Interviewer: The target is a bacterial ThuA-like domain-containing protein: MFTLDRDLKGYDVIIVGWNNAVTTETLTASQERCLSEAVESGVGLVGWHGAGAAFRGSLKYHFMLGGSFLEHLAGEGYPHPYMVNFVDTIHEVTQGVEDFEVRSEQYYMQVDPNIHVLAETTFDGNPMPWLKGHRSPVAWVRNWGEGRVFYHSVGHETGNLADPNIRRLTKQGLVWAARK

The starting design is a 66-residue minibinder: SPEPKYAFISAFRVREIEVGGTEVVPIDVGLFLEPADPDGYTLEEIEEIIREKNEFISEALLERRR

Backbone model:
């Protein structure tokens, strides 16, 4: 069994997988320190979709990740079509991936103002009309010390990695983030 | 029904296999799991989902080295 309460500096990348938005699980101070020190030293940190809702009791984790899940505007388990619009088409993570439509949960994210946003999504105002036309980051990168951090909110469960756009974005972000 | 509930963390270190091989193989994978969701997924089913994600990650990291 793998644990976070240990020296993690010997890895090239750490990935968070999460599909439990209702949990308030946290990290202990020791787990936060071990994770932060590894990423600060150059280990990559990668998560997608539910990783933005992981360890909601840990502000440190979400600071490192660059953001936190706030809401499925259409409700948990109710996929609908939405666009992923790339706002940075130069970064190596976005090469060869054009704007695409996906039918999945559309996350509204709270984010660090200093992340480097790669892609956004726009809300249609259903069921919250005051959010019509509002944009939320969908994919981003940031540094944490010497470590590269990559996150995207697109996709839901294993079936979503069958979508060629999601698969390519995820693979490129993972490869970019992993320590060389 | 609802999607399965699970959590995992994986860590990867890529190193070459030195005996006659030229492949780069991920060596270390760390996991933790939440208990089986009473809404219909067994621990074994959740482990399969996590294994598939880890295979995707491993393949991606190996392709970078080639």
């Amino acid at each position: 069994m793998f644990t976070l309460d240990r020296d993690l500096k010997g890895y090239d990348v750490i990935i968070v997988g999460w599909n439990n938005a209702v949990t308030t699980e946290t990290l202990t101070a020791s787990q936060e320190r071990c994770l932060s020190e590894a990423v600060e030293s150059g280990v990559g940190l990668v998560g997608w979709h539910g990783a933005g809702a992981a360890f909601r009791g840990s502000l440190k984790y979400h600071f490192m990740l660059g953001g936190s899940f706030l809401e499925h505007l259409a409700g948990e388990g109710y996929p609908h079509p939405y666009m992923v619009n790339f706002v940075d088409t130069i970064h190596e993570v976005t090469q060869g991936v054009e704007d695409f439509e996906v039918r999945s949960e559309q996350y509204y994210m709270q984010v660090d103002p200093n992340i480097h946003v790669l892609a956004e999504t726009t809300f249609d105002g259903n069921p919250m009309p005051w959010l019509k036309g509002h944009r939320s980051p969908v994919a981003w990168v940031r540094n944490w010390g010497e470590g590269r951090v990559f996150y995207h909110s697109v996709g839901h469960e294993t079936g979503n990695l069958a979508d060629p756009n999601i698969r390519r974005l995820t693979k490129q972000g993972l490869v970019w983030a992993a320590r060389k | 029904s609802p999607e399965p509930k699970y959590a995992f963390i994986s860590a990867f270190r890529v190193r070459e296999i030195e005996v006659g091989g030229t492949e780069v193989v991920p060596i270390d994978v760390g996991l933790f799991l939440e208990p089986a969701d009473p809404d219909g997924y067994t621990l074994e089913e959740i482990e399969e989902i996590i294994r598939e994600k880890n295979e995707f990650i491993s393949e991606a990291l190996l392709e970078r080295r080639r």

Where do they meet?

Designer: The binder's first strand pairs with the target's backbone from D12 to N19, and its helix lies against target W48, R167, K171 and L174. All structures and binding changes here are computed, not measured.

Interviewer: The first round edits the binder's helix with I49T, F56L and R64F. I49 has no stable contact, F56 rests on target L161, R167, T170 and K171, and R64 hydrogen-bonds to the target's backbone. Does predicted affinity rise or fall?

Designer: It falls, and no reliable pose emerges. Lost packing or hydrogen bonds could be responsible, but the edits can't be separated.

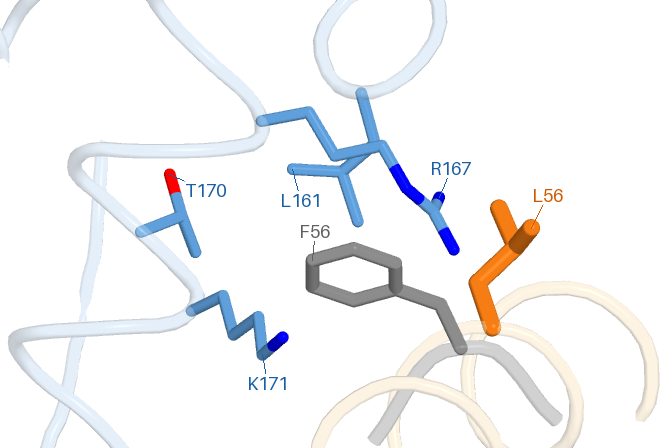
F56L beside target L161, R167, T170 and K171, with the old side chain gray, the new orange and target residues blue. Dashes in these pictures mark polar contacts in a single prediction; a bond that most other predictions lack is treated as absent in the text.

Interviewer: What change is expected from E52R, at a helix position with no lasting target contact?

Designer: None to speak of. Arginine finds no partner either, so the parent sequence stays.

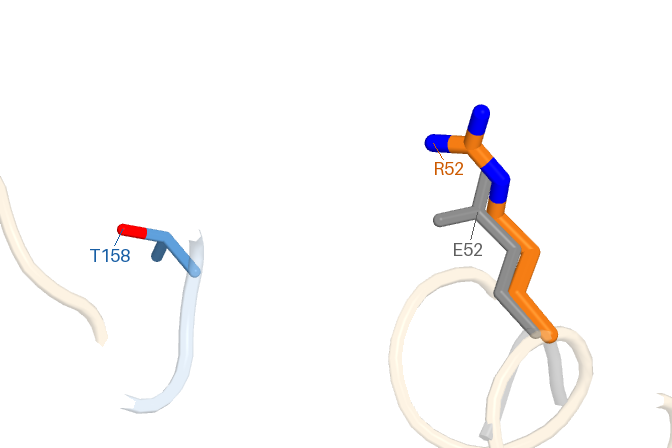
E52R near target T158.

Interviewer: F12W alters a strand residue touching target V13 and I15, and F56W the helix contact with R167 and K171. Would predicted binding remain the same?

Designer: No, it would decrease, with no dependable pose. Tryptophan may be too bulky at either site.

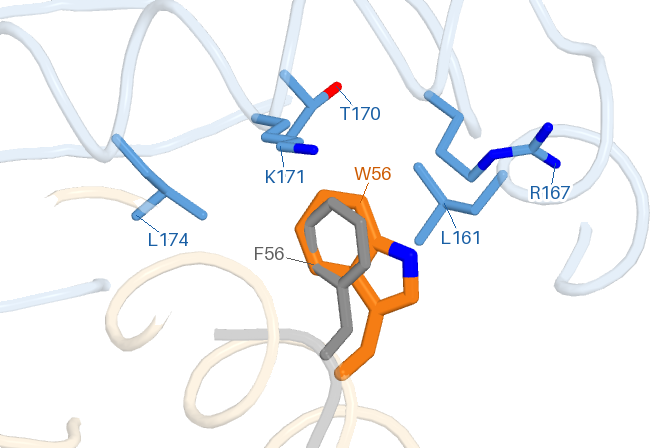
F56W with target L161, R167, T170, K171 and L174.

Interviewer: F32, in the binder's third strand, grazes target F2 and E25. Does F32Y gain or lose affinity?

Designer: It gains predicted affinity and joins the parent sequence. The tyrosine holds no steady contact, so the contacts don't explain why.

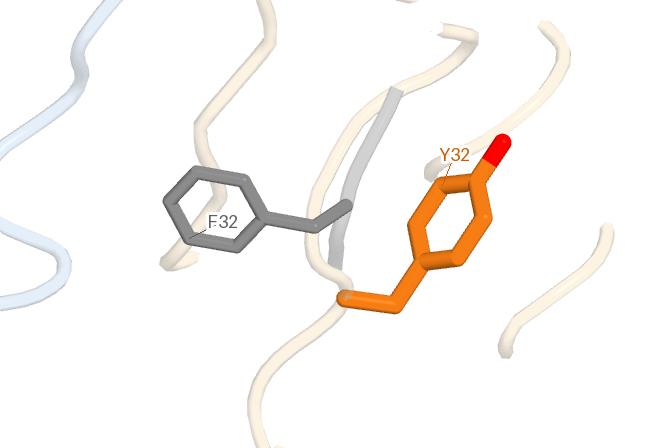
F32Y, with the old binder laid onto the new pose.

Interviewer: The helix's K53 forms a salt bridge with target E157. What is expected from K53L?

Designer: A large decrease. Leucine reaches target W48 and T158, but the bridge goes, as does binder Y6's hydrogen bond to E157. This pose probably depends on those polar links.

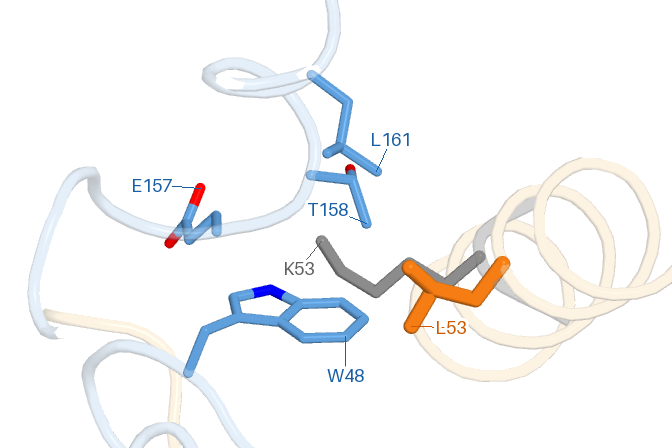
K53L among target W48, E157, T158 and L161.

Interviewer: In the binder's strands, A11 touches target Y11, while G30 has no regular partner. Would binding stay the same with A11F and G30D?

Designer: No, it is predicted to increase, and both carry forward. F11 nestles among target L4, L8, Y11 and I14, while D30 hydrogen-bonds to target T3. Hydrophobic burial, the new bonding or both could help.

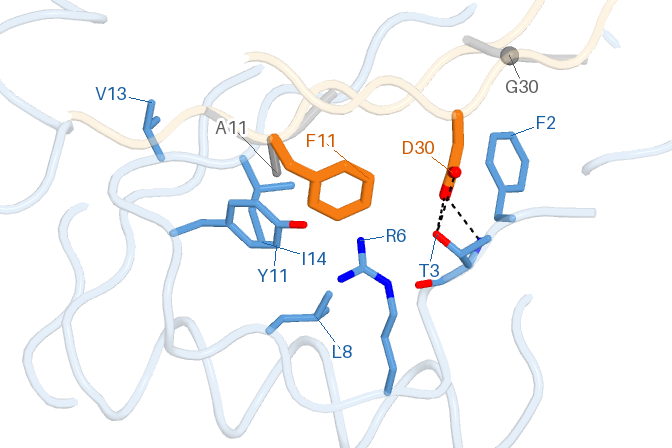
A11F and G30D with target F2, T3, L8, Y11 and I14.

Interviewer: F11D replaces that ring, and Y41Q a loop residue skimming target T158. Is affinity gained or lost?

Designer: Lost, in the prediction. The binder shifts, and D11 hydrogen-bonds to the backbone of target N19 and N20. A carboxylate likely suits the hydrophobic patch poorly, though Y41Q may contribute.

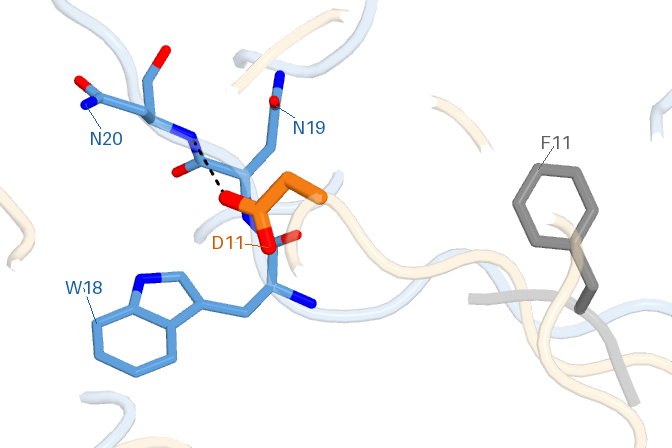
F11D near target W18, N19 and N20, with the old binder laid onto the new pose.

Interviewer: Binder Y6 bonds to target N19 and E157, and F12 pairs with target D12 and V13. What is expected from Y6R with F12L?

Designer: A large decrease, without a trustworthy pose. Removing both rings may undermine the pairing strand.

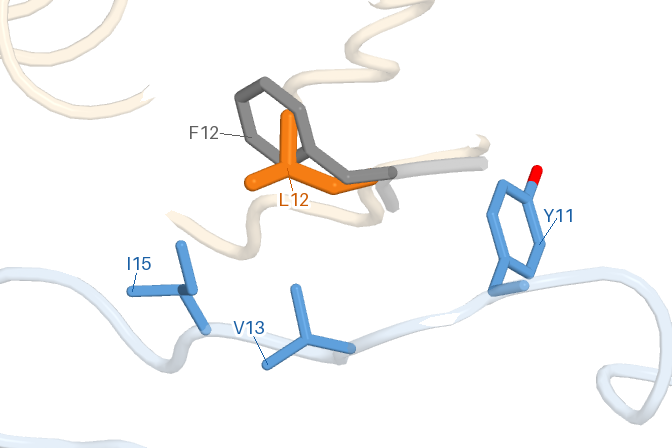
F12L beside target Y11, V13 and I15.

Interviewer: Binder F11 fills its hydrophobic patch, and Y32 now hydrogen-bonds to target T23. Would F11V with Y32F leave binding unchanged?

Designer: No, modelled binding would decrease. Valine keeps target Y11 and I14 but misses L4 and L8, while F32 touches target M1 and lacks the bonding hydroxyl. Either loss could matter.

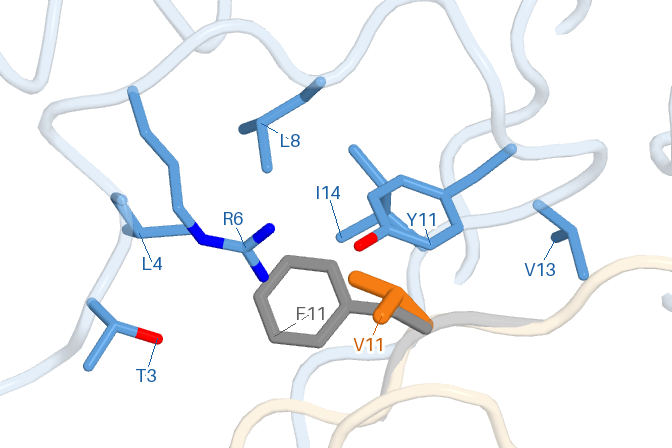
F11V with target L4, L8, Y11 and I14.

Interviewer: The first strand's F8 pairs with target G17. Does F8H gain or lose affinity?

Designer: Neither, as predicted, and it isn't kept. Histidine preserves the pairing, presumably because that runs through the backbone.

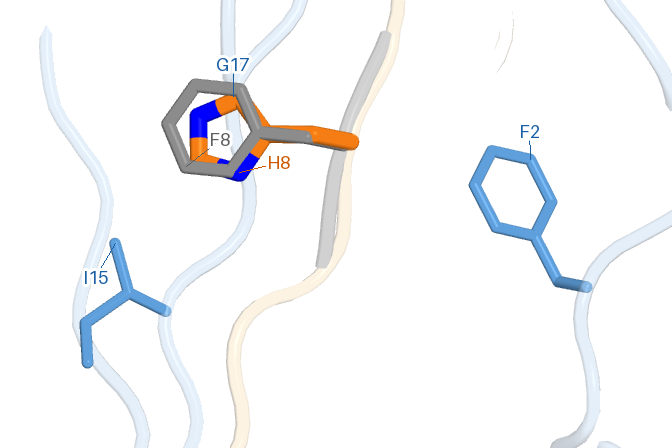
F8H near target F2, I15 and G17.

Interviewer: Binder K5 touches target N20, D28 bonds to target Y11, and F56 lies against target L161, R167, T170, K171 and L174. What is expected from K5P, D28E and F56Y?

Designer: A large decrease. P5 hardly reaches the target, E28 bridges to target R6, and Y56 bonds to target R167's backbone but loses L161, K171 and L174. Reduced packing or proline's rigidity may be the cost.

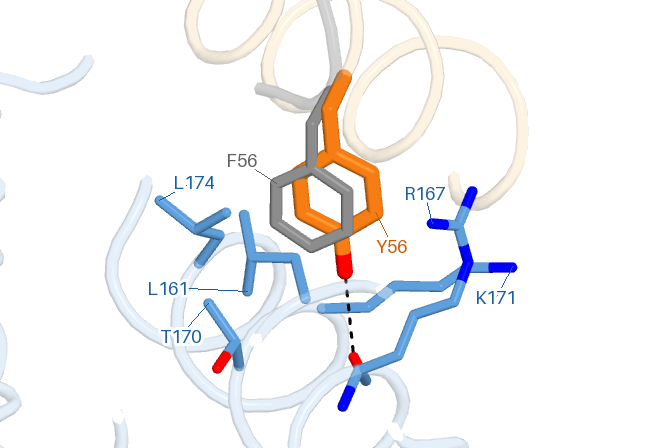
F56Y with target L161, R167, T170, K171 and L174.

Interviewer: In the binder's strands, A7 touches target F2 and T24, S10 pairs with target I15, and E34 meets target A21 and V22. Would binding hold level with A7N, S10L and E34R?

Designer: No, predicted binding increases, and all three enter the parent sequence. The pose shifts: N7 hydrogen-bonds to the backbone of target N19 and N20, L10 adds packing against target I15, and R34 lies on target W18 while bridging to E25. Each plausibly helps, but none is isolated.

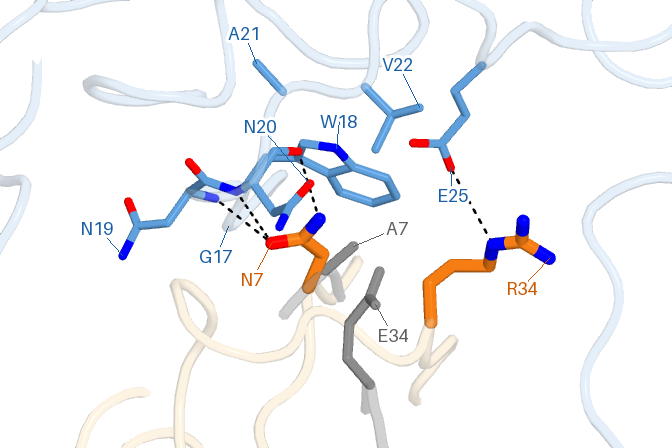
A7N and E34R with target W18, N19, N20 and E25.

Interviewer: R34Y replaces that arginine, and F56E a ring now against target R167, K171 and L174. Does affinity rise or fall?

Designer: Predicted affinity is about unchanged, so neither stays. Y34 rests on target W18, E25 and F55, while E56 retains only target K171. A gain might be offsetting a loss.

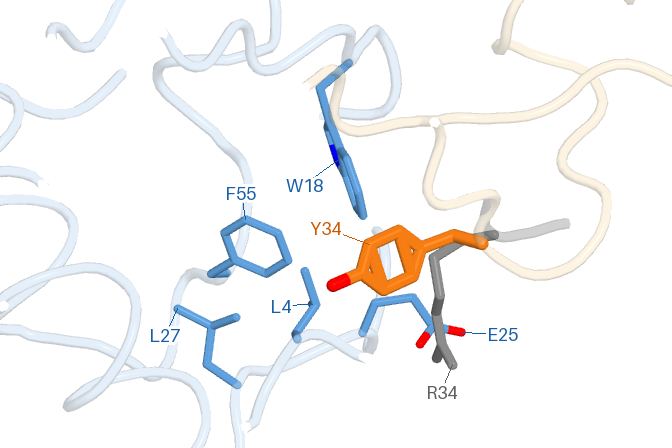
R34Y beside target W18, E25 and F55.

Interviewer: Binder L31 brushes target F2, K53 now lies against target I15, W48 and L174, and E55 has no stable partner. What is expected from L31R, K53L and E55A?

Designer: Little change, and the parent sequence stands. All three keep similar contacts. K53 has no salt bridge to lose in this pose, which may be why leucine is now tolerated.

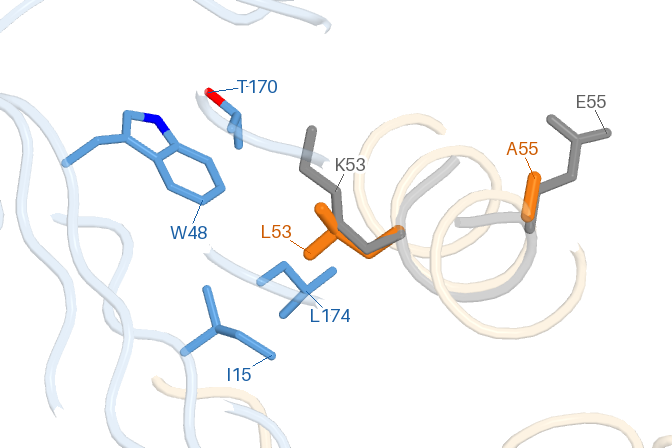
K53L and E55A with target I15, W48, T170 and L174.

Interviewer: Binder Y32 now touches target F2 and L4, R34 bridges to target E25, and R64 sits near target K180. Would Y32F, R34Q and R64L leave binding the same?

Designer: No, it is computed to decrease. F32 loses target L4, and Q34 offers E25 a neutral hydrogen bond. Those changes may outweigh removing the like charge near K180.

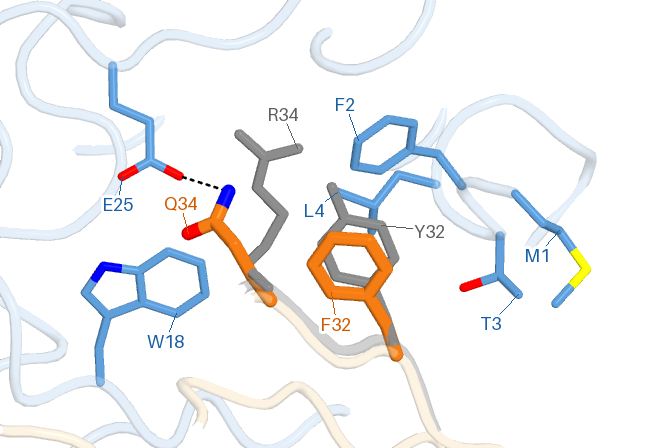
Y32F and R34Q with target F2, L4, W18 and E25.

Interviewer: Binder R13 bonds to target G10's backbone, D39 to target N19, and E52 now bridges to target R167. Do R13Y, D39S and E52W gain or lose affinity?

Designer: They lose a great deal of predicted affinity. Y13 touches target G10 and Y11, and W52 target T158, L161 and A162, but those polar links vanish. The packing apparently can't replace them.

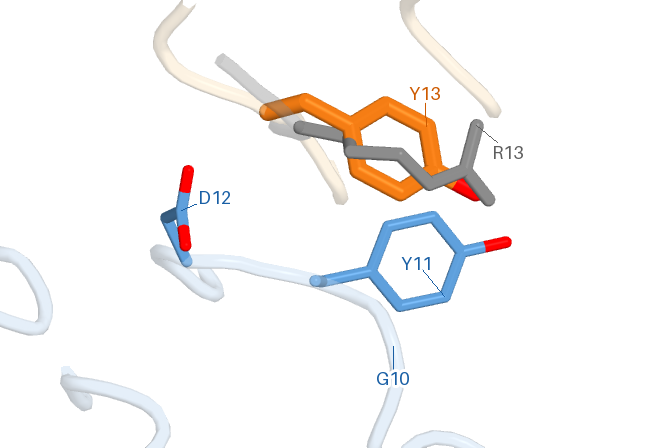
R13Y beside target G10, Y11 and D12.

Interviewer: The binder's loop residue Y41 now hydrogen-bonds to target W48, which the helix's I49 also touches. What is expected from Y41W with I49T?

Designer: A large decrease. Neither replacement maintains contact. Tryptophan lacks the hydroxyl and threonine is smaller and more polar, so either could spoil the fit around W48.

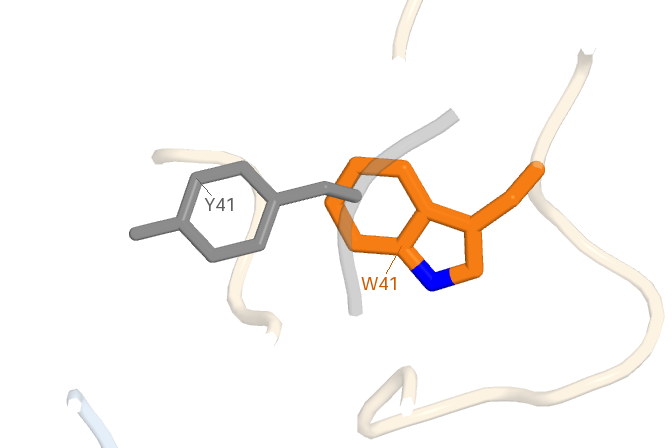
Y41W, with the old binder laid onto the new pose.

Interviewer: Binder L10 leans on target I15, G40 grazes target N19, and E45 touches target T158. Would binding be the same with L10K, G40V and E45Q?

Designer: No, predicted binding would drop sharply. The pose moves, K10 keeps only backbone pairing, and V40 and Q45 lose touch. Charge beside I15, or a less flexible loop, could be responsible.

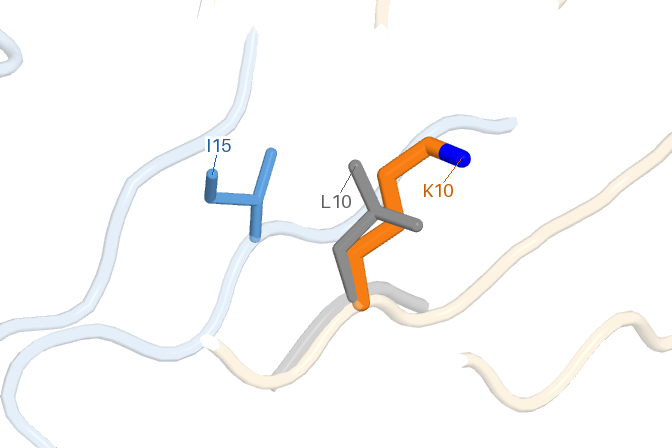
L10K beside target I15.

Interviewer: Which design comes out best overall?

Designer: The one carrying A7N, S10L, A11F, G30D, F32Y and E34R. Its interface is confidently modelled, and it is predicted to bind far better than the start: SPEPKYNFILFFRVREIEVGGTEVVPIDVDLYLRPADPDGYTLEEIEEIIREKNEFISEALLERRR

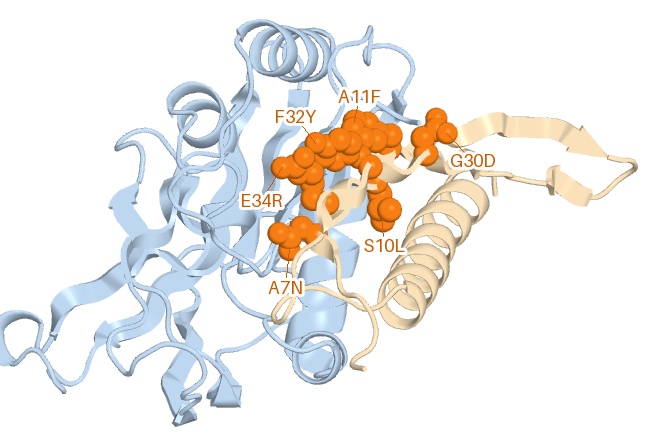
The final complex, with the target pale blue, the binder pale orange and side chains that differ from the start as orange spheres.

Interviewer: What does this target want from a binder?

Designer: The predictions favor a strand, binder positions 7 to 14, paired with the target's backbone. They favor a large hydrophobic residue at 11 for target L4, L8, Y11 and I14, with leucine at 10 and phenylalanine at 12 against target I15. Around that core, the preferred design has asparagine at 7 for the target's N19 and N20 loop, arginine at 34 for target W18 and E25, and tyrosine at 32, the only gain traced to a single edit. Binder Y41 and I49 cover target W48, while K53 and F56 meet target L174.

The predictions argue against charge at 10 or 11, a smaller residue at 11, and trading the polar links at 13, 41 and 52 for bulk, though those lessons come from combined edits. They also favor rechecking contacts whenever the pose moves, since K53L is costly where it removes a salt bridge and appears tolerated where the position only packs.